# Design review: an antibody Fv against a YgdI/YgdR family lipoprotein

The target was a YgdI/YgdR family lipoprotein from Zooshikellaceae, possibly a single domain of it. The modelled site lay mainly on strands and adjoining loops, with a short helical stretch.

Target sequence: MKQLFLVFSVAALLAGCSSPQVIKMKDGSTINTPDEVYFNEDTGFWEYEDTTGRLRTVNKDEIVTIDDL

Starting design: VH: QVQLVESGGGVVRPGRSLRLSCAASGFTFSRYGMNWVRQAPGKGLEWVAYISSTGKRKYYRDSVKGRFTISRDDSKNTLYLQMNSLRTEDTAVYYCARTAAVPNPGSRPGPADPVWGLGTTVTVSS VL: DIVMTQSPLSLSVTPGEPASISCRSSQSLVLSAGENQLDWYLQKPGHSPQLLIYLASNRFSGVPDRFSGSGSGTEYTLKISRVEAEDVGVYYCMQLANRPYTFGQGTKLEIK

Backbone model:
Amino acid sequence: MKQLFLVFSVAALLAGCSSPQVIKMKDGSTINTPDEVYFNEDTGFWEYEDTTGRLRTVNKDEIVTIDDL
Amino acid sequence: QVQLVESGGGVVRPGRSLRLSCAASGFTFSRYGMNWVRQAPGKGLEWVAYISSTGKRKYYRDSVKGRFTISRDDSKNTLYLQMNSLRTEDTAVYYCARTAAVPNPGSRPGPADPVWGLGTTVTVSS
Amino acid sequence: DIVMTQSPLSLSVTPGEPASISCRSSQSLVLSAGENQLDWYLQKPGHSPQLLIYLASNRFSGVPDRFSGSGSGTEYTLKISRVEAEDVGVYYCMQLANRPYTFGQGTKLEIK
Repeated sequence: MKQLFLVFSVAALLAGCSSPQVIKMKDGSTINTPDEVYFNEDTGFWEYEDTTGRLRTVNKDEIVTIDDL
Repeated sequence: QVQLVESGGGVVRPGRSLRLSCAASGFTFSRYGMNWVRQAPGKGLEWVAYISSTGKRKYYRDSVKGRFTISRDDSKNTLYLQMNSLRTEDTAVYYCARTAAVPNPGSRPGPADPVWGLGTTVTVSS
Repeated sequence: DIVMTQSPLSLSVTPGEPASISCRSSQSLVLSAGENQLDWYLQKPGHSPQLLIYLASNRFSGVPDRFSGSGSGTEYTLKISRVEAEDVGVYYCMQLANRPYTFGQGTKLEIK
């Protein structure tokens, strides 16, 4: 009980209560994202923050699927 | 048309507090991580703090940890920096900055304007 | 903290001539994904910084092709093939490999 609570607390801090996802690309490669992938309706690109905090863009015509991890 | 406008700078004595604001327009603020970067007079750039798009991840340079708090209010499109226990070495122009969106390998370049505000000046002196 | 060291700290260049600025990091900026987490910025007099080069070698949108970046690991170089009057300002390298993010000291470029 106490150890389970500590594990949840540490995991939440390390993950930042994030929603990791995986992007499968048409070329067969995958991108594991630390948090949600967003579609930017203004630009027409899919976007995510990478592990360095940098915002990355992916062309929608290169994506097969985006799934939860 | 993308804009970041900082405010809340001023002249204060050491030990006092200031709250900086950064008003965002022309983009979907809630989708971007945000930074504060400062520049002391005649000196180089120094990263201060980061907040993720969701607000769940925050990071600070060591010299401001425990004194500064970064926050965001997505309903107001505004980034904040609460600066407590100010010291003379905190004197600087403070910029808010949205990180540039850059393409993944093999992706075509998208429209990704880096956005830095014009800055707000903080002077901490006795 | 990763220490970023720029050289030289100032340059005086005749228009039309090349310029080269180096940046050295205290540890590798290459993460497991293989990308060099090094960006170059220019701060023109009276302006906020603007991005020139991301991930060591990629020109940002709208940056003239006379700017190029190279290097890997711990050593990086920004080159300007022909300096123009509008290139005046302070150039910074910035690492994003590890927090806290850190900048080099800056290199001031002036016209002779």

Binder residues are marked HC (heavy chain) or LC (light chain) and numbered sequentially along each chain. All structures and binding outcomes here were computed, and none was measured.

## 1. HC A100Q

The CDR-H3 swap HC A100Q left predicted affinity about the same. Alanine had grazed target Leu55, and glutamine added only a faint touch on Arg54, while HC Gly33 lost its backbone hydrogen bond to target Glu49. The starting design remained the template, the best design so far.

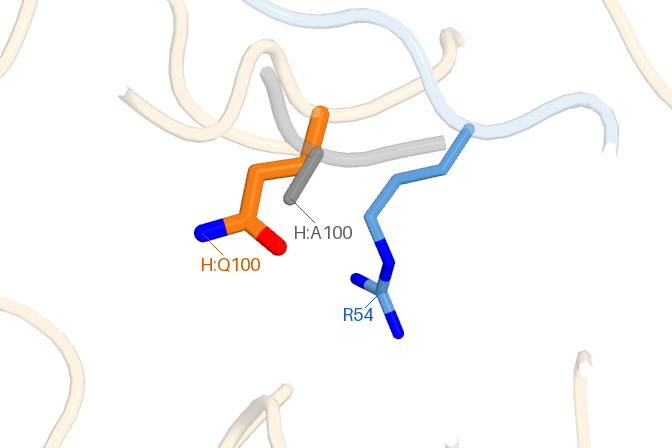
HC A100Q near target Arg54, with the old side chain gray, the new one orange and the target blue. Each close-up shows one of several predicted models, with close polar atoms joined by dashes; the text goes by what most predictions agree on, which may be fewer bonds.

## 2. HC R108Y

HC R108Y, also in CDR-H3, was predicted to be tolerated, without gain. Arginine had rested against target Asn59, and tyrosine reached Phe45 as well, while HC Tyr32 settled against target Glu47. The extra packing made no evident difference, and the template stood.

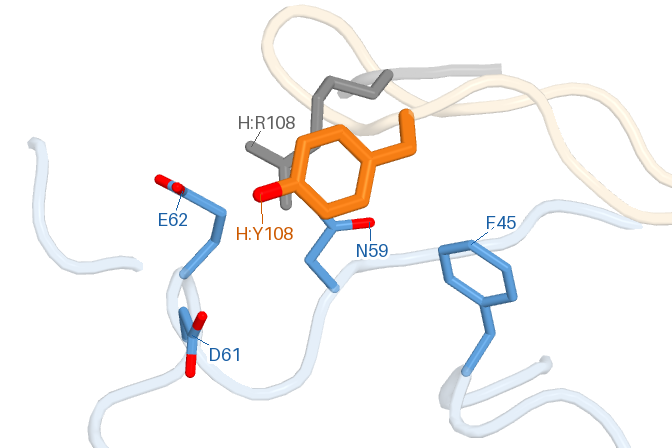
HC R108Y with target Phe45, Asn59, Asp61 and Glu62.

## 3. HC P111L

The HC P111L mutant was predicted to bind about as well as the template and was not kept. The CDR-H3 proline had lain against target Thr43 and Phe45, whereas leucine found no steady partner. Hydrogen bonds to target Arg56 also lapsed, perhaps offset by a new one from the HC Gly110 backbone to target Thr57.

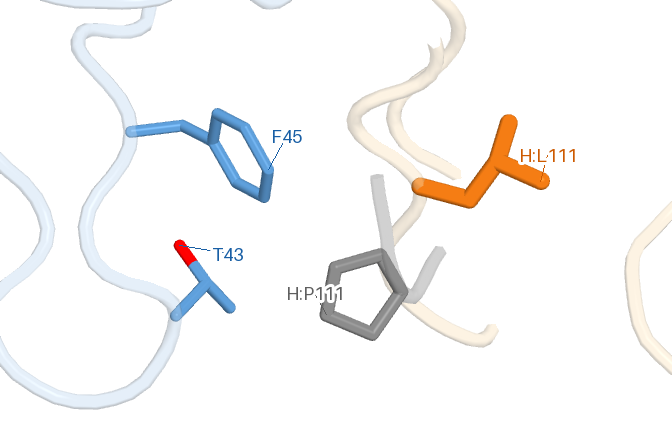
HC P111L beside target Thr43 and Phe45.

## 4. HC S53N

Predicted affinity held level with HC S53N in CDR-H2, so the template stayed. Serine had hydrogen-bonded to target Glu49 through both backbone and side chain, while asparagine merely brushed Glu49 and Tyr38. Those bonds apparently contributed little.

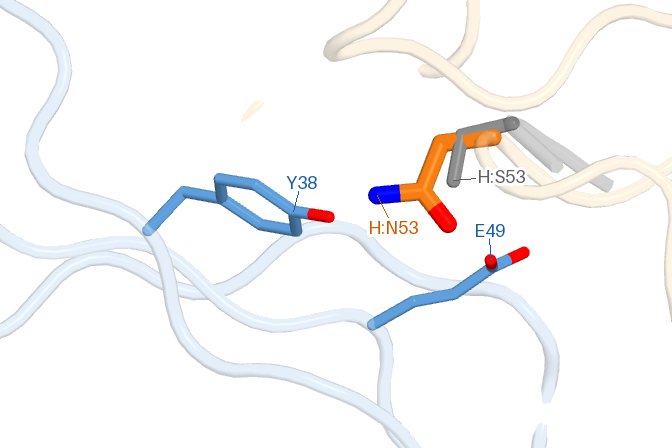
HC S53N with target Tyr38 and Glu49.

## 5. LC R99Y

LC R99Y in CDR-L3 was predicted to be neutral and was set aside. Arginine's hydrogen bond to the target Thr52 backbone gave way to glancing contact with Thr52 and Gly53. Elsewhere, new packing by HC Thr99 may have balanced losses that included the salt bridge from HC Arg57 to target Asp35.

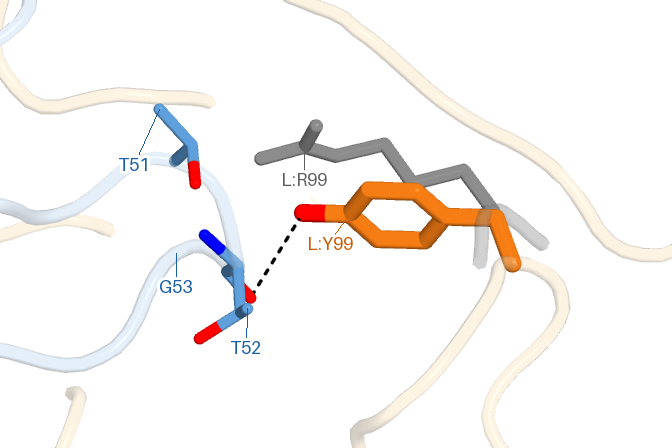
LC R99Y near target Thr51, Thr52 and Gly53.

## 6. HC N104A

HC N104A in CDR-H3 was predicted to bind better and became the template. Asparagine had hydrogen-bonded to target Tyr48 and Arg56 and packed against Tyr48 and Val58. Alanine retained only the Tyr48 packing and a backbone pairing with target Thr57. The lost contacts do not explain a gain, but stripping water from the amide may have cost more than its bonds returned.

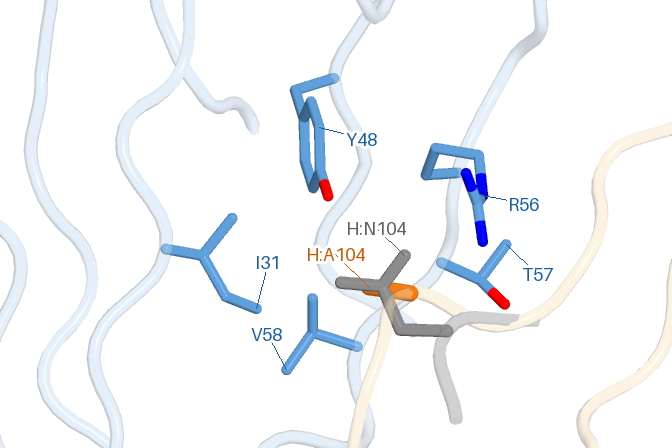
HC N104A among target Ile31, Tyr48, Arg56, Thr57 and Val58.

## 7. HC G106I

Predicted affinity decreased with HC G106I, which was dropped. Glycine had skimmed target Met25 and Glu62, and isoleucine added only a light touch on Ser29. These contacts leave the decline unexplained, though a branched side chain may have restricted the shape of CDR-H3.

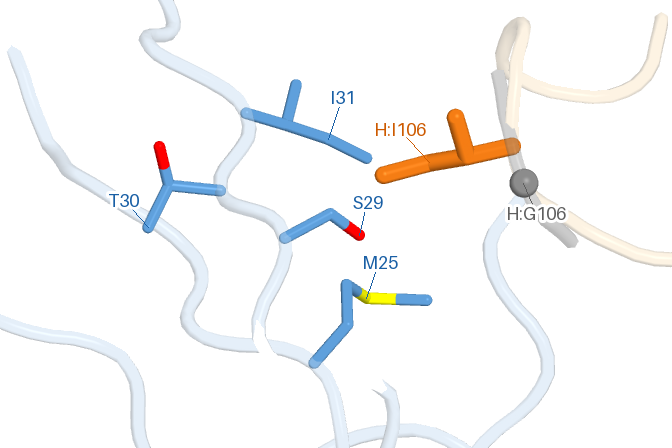
HC G106I near target Met25, Ser29, Thr30 and Ile31.

## 8. HC G33K

HC G33K in CDR-H1 was far less likely to bind, by the model, and was discarded. Glycine had sat just within reach of target Glu49. The mutant could not be placed reliably, so its contacts were unknown. Despite the nearby acid, there may have been no room for lysine.

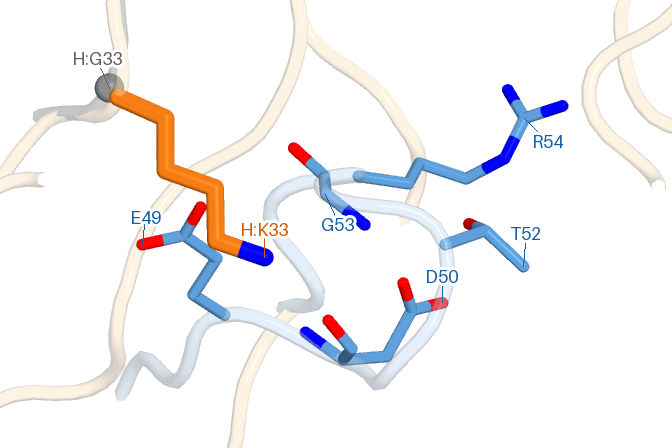
HC G33K overlaid on the template's pose, with target Glu49, Asp50, Thr52, Gly53 and Arg54.

## 9. LC L31M

The CDR-L1 swap LC L31M made little difference to predicted affinity. Methionine nestled against target Thr52, which leucine had only grazed, but this closer fit did not displace the template.

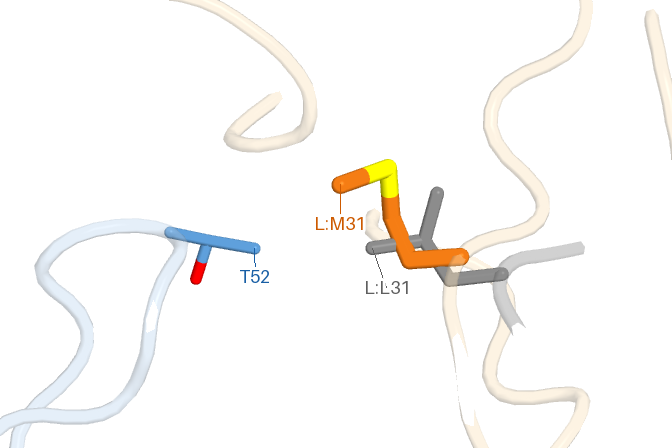
LC L31M beside target Thr52.

## 10. HC A100Q

On the template carrying HC Ala104, HC A100Q was predicted to be advantageous and was carried forward. Alanine had brushed target Arg54 and Leu55, and glutamine brushed only Leu55. Elsewhere, HC Thr28 gained a hydrogen bond to target Asp42, while LC Glu35 drew near the like-charged target Asp50. Glutamine's own contacts did not explain the gain. Since the same swap had been neutral earlier, its benefit seemed to depend on HC Ala104.

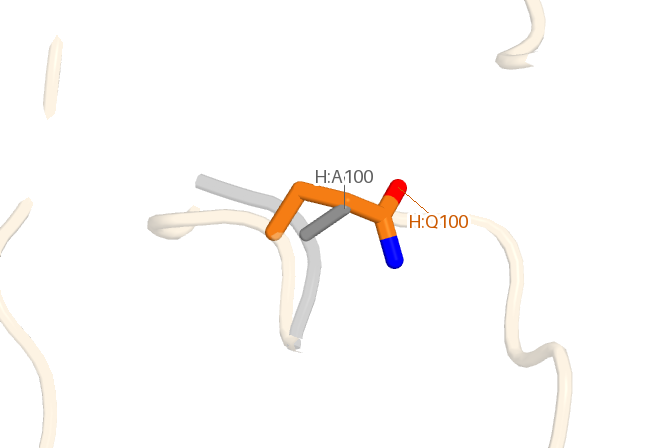
HC A100Q, with no target residue close enough to be drawn.

## 11. HC A101K

The HC A101K mutant was predicted to bind far worse and was rejected. Lysine preserved the CDR-H3 alanine's packing against target Leu55, reached Thr57 and formed a salt bridge with Glu47. However, HC Tyr32 lost its hydrogen bond to target Asn40. Crowding and the cost of burying a charge may have outweighed the new ion pair.

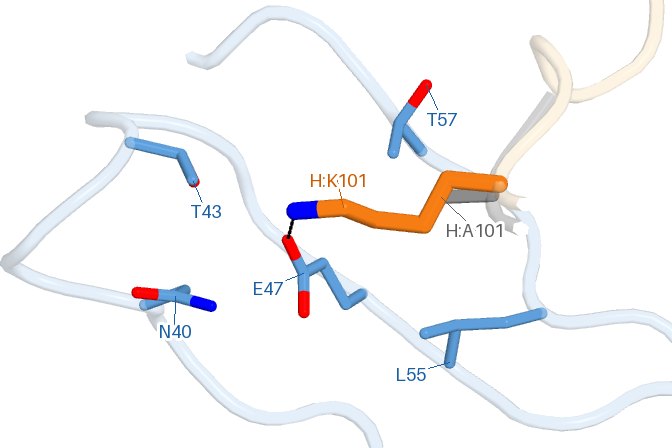
HC A101K with target Asn40, Thr43, Glu47, Leu55 and Thr57.

## 12. HC P109G

HC P109G in CDR-H3 was predicted to be tolerated but did not replace the template. Proline had lightly touched target Phe45 and Asn59, and glycine did likewise with Phe45 and Thr57. Neighbouring HC Arg108 lost its salt bridge to target Asp61, possibly offset by relief of the repulsion between LC Glu35 and target Asp50.

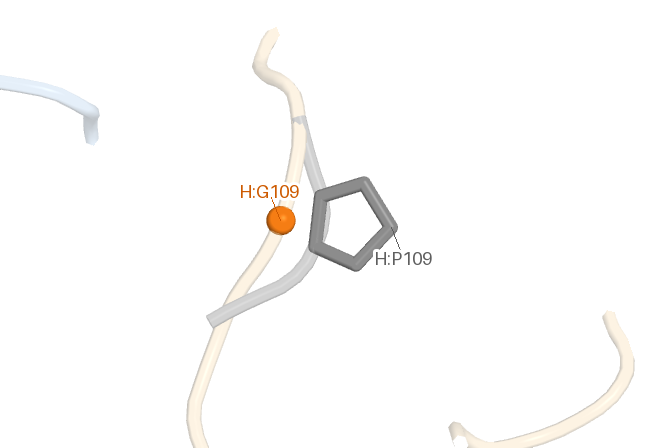
HC P109G, with no target residue within drawing range.

## 13. HC R108N

HC R108N was predicted to be damaging and was not adopted. In this template, arginine formed salt bridges with target Asp61 and Glu62, whereas asparagine offered only hydrogen bonds to Glu62. Positive charge probably suited this acidic patch. The tolerated tyrosine had been tried on the starting design, where arginine lacked those bridges.

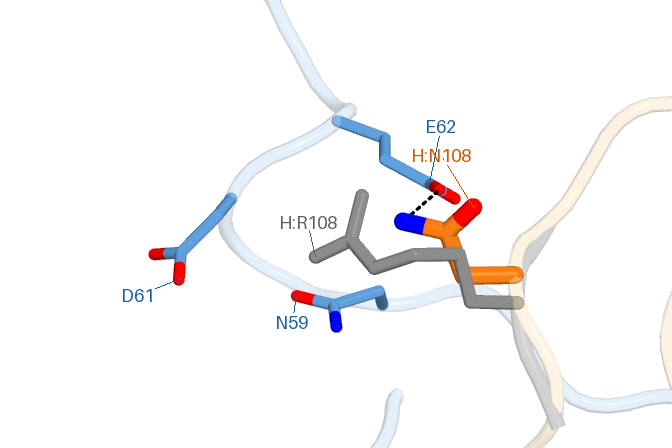
HC R108N with target Asn59, Asp61 and Glu62.

## 14. LC L31H

By the model, LC L31H was about as likely to bind as the template, which stayed. Like methionine, histidine turned leucine's faint contact with target Thr52 into packing, again suggesting that this spot offered little reward.

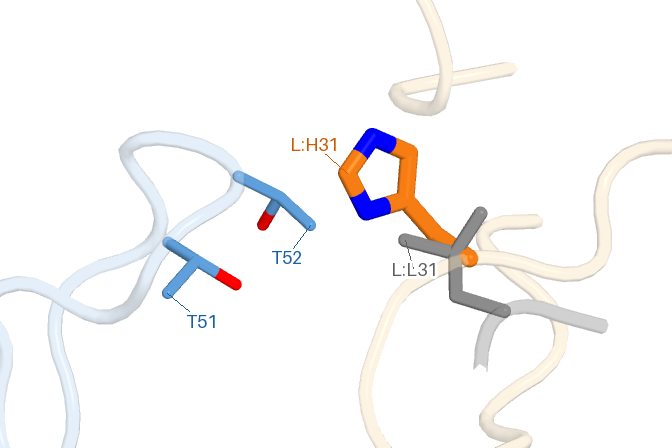
LC L31H beside target Thr51 and Thr52.

## 15. HC A104D

Predicted affinity decreased sharply with HC A104D, so alanine was retained. Aspartate kept the backbone pairing with target Thr57, replaced packing against Tyr48 with a hydrogen bond and formed a salt bridge with Arg56. Among changes elsewhere, HC Val102 lost its backbone bond to target Thr57, and HC Tyr32 its bond to target Asn40. Together with the asparagine result, this suggested that polar groups were costly here, especially charged ones.

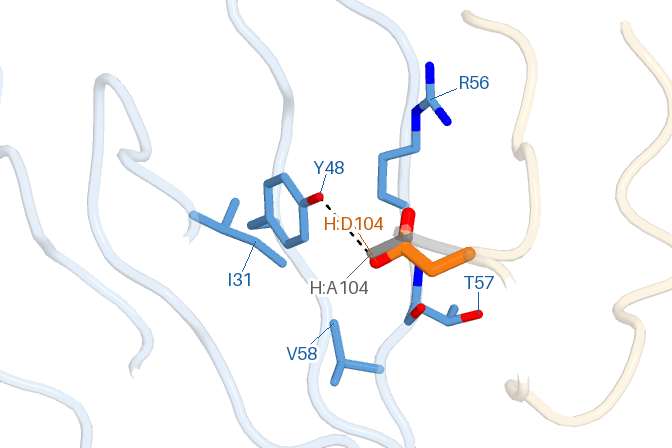
HC A104D among target Ile31, Tyr48, Arg56, Thr57 and Val58.

## 16. HC P103G

HC P103G was predicted to be severely damaging and was discarded. Both residues made a backbone hydrogen bond to target Arg56, and the only loss was HC Arg108's packing against target Glu62, too little to explain the drop. Proline probably stiffened this stretch of CDR-H3 for pairing with the target strand, where flexible glycine could not.

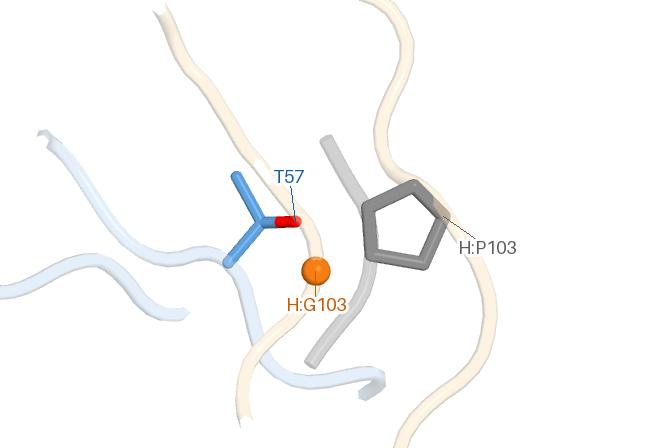
HC P103G near target Thr57.

## 17. HC V102I

Predicted affinity increased with HC V102I in CDR-H3, and this mutant became the template. Like valine, isoleucine lay against target Arg54 and Arg56 and paired its backbone with Leu55 and Thr57. Elsewhere, HC Tyr32 engaged target Glu47 and HC Thr99 met target Leu55, although hydrogen bonds to target Asp42 and Thr52 disappeared. The larger side chain may have covered the arginine stems better while keeping valine's preference for a strand.

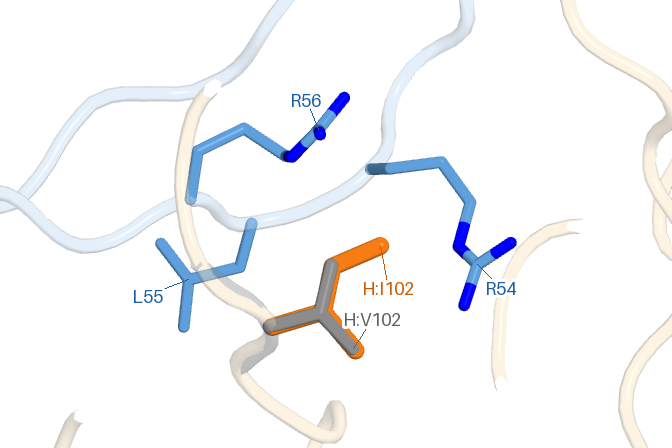
HC V102I with target Arg54, Leu55 and Arg56.

## 18. HC Y32F

The CDR-H1 mutant HC Y32F was predicted to bind worse and was not kept. Phenylalanine still rested on target Leu55 but lost tyrosine's hydrogen bonds to Asn40 and Glu47, along with its packing against Glu47. New hydrogen bonds elsewhere did not compensate, suggesting that the hydroxyl mattered.

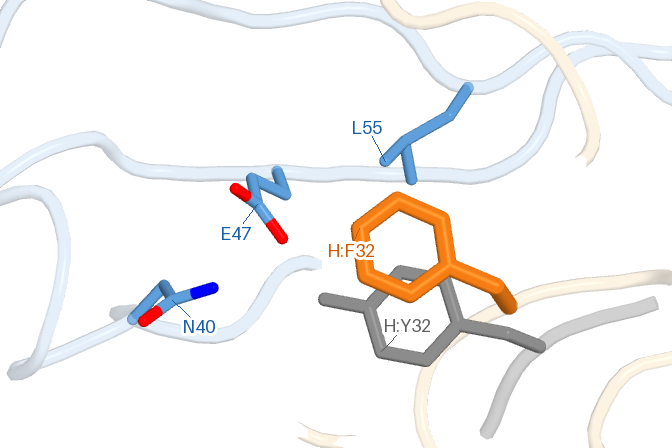
HC Y32F with target Asn40, Glu47 and Leu55.

## The final design

The best design was mutant 17, which combined HC A100Q, V102I and N104A. It was predicted to bind far better than the start, with a confidently modelled interface.

Final sequence: VH: QVQLVESGGGVVRPGRSLRLSCAASGFTFSRYGMNWVRQAPGKGLEWVAYISSTGKRKYYRDSVKGRFTISRDDSKNTLYLQMNSLRTEDTAVYYCARTQAIPAPGSRPGPADPVWGLGTTVTVSS VL: DIVMTQSPLSLSVTPGEPASISCRSSQSLVLSAGENQLDWYLQKPGHSPQLLIYLASNRFSGVPDRFSGSGSGTEYTLKISRVEAEDVGVYYCMQLANRPYTFGQGTKLEIK

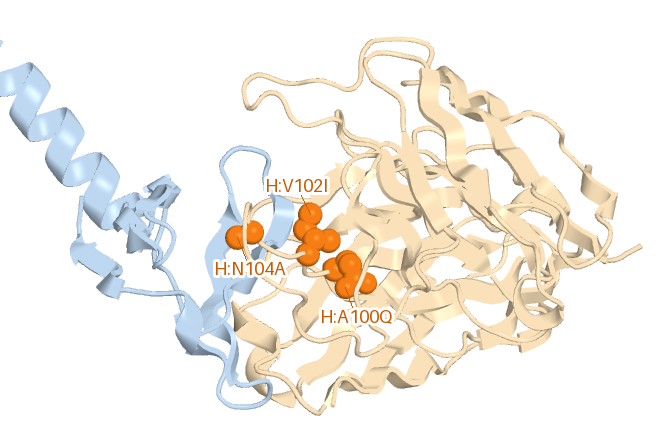
The final complex, with the target pale blue, the binder pale orange and the side chains from HC A100Q, V102I and N104A as orange spheres.

## What this target wants from a binder

The predictions favored a CDR-H3 whose backbone paired with the target strand from Leu55 to Thr57. That segment did best with small HC Ala101, branched and nonpolar HC Ile102, rigid HC Pro103 and small, nonpolar HC Ala104. HC Gln100 helped only once HC Ala104 was present.

Around this core, the predictions favored the hydroxyl of HC Tyr32 facing target Asn40 and Glu47, and the positive charge of HC Arg108 facing target Asp61 and Glu62. LC Glu35 and LC Asp39 formed salt bridges with target Arg56 and Arg54, respectively, though neither was tested by a swap.

The predictions argued against lysine at HC 101 and aspartate at HC 104, even with salt bridges available. They also disfavored bulky replacements for HC Gly33 and HC Gly106, and glycine at HC 103. The swaps tried at HC 53, 109 and 111 and at LC 31 and 99 made little predicted difference.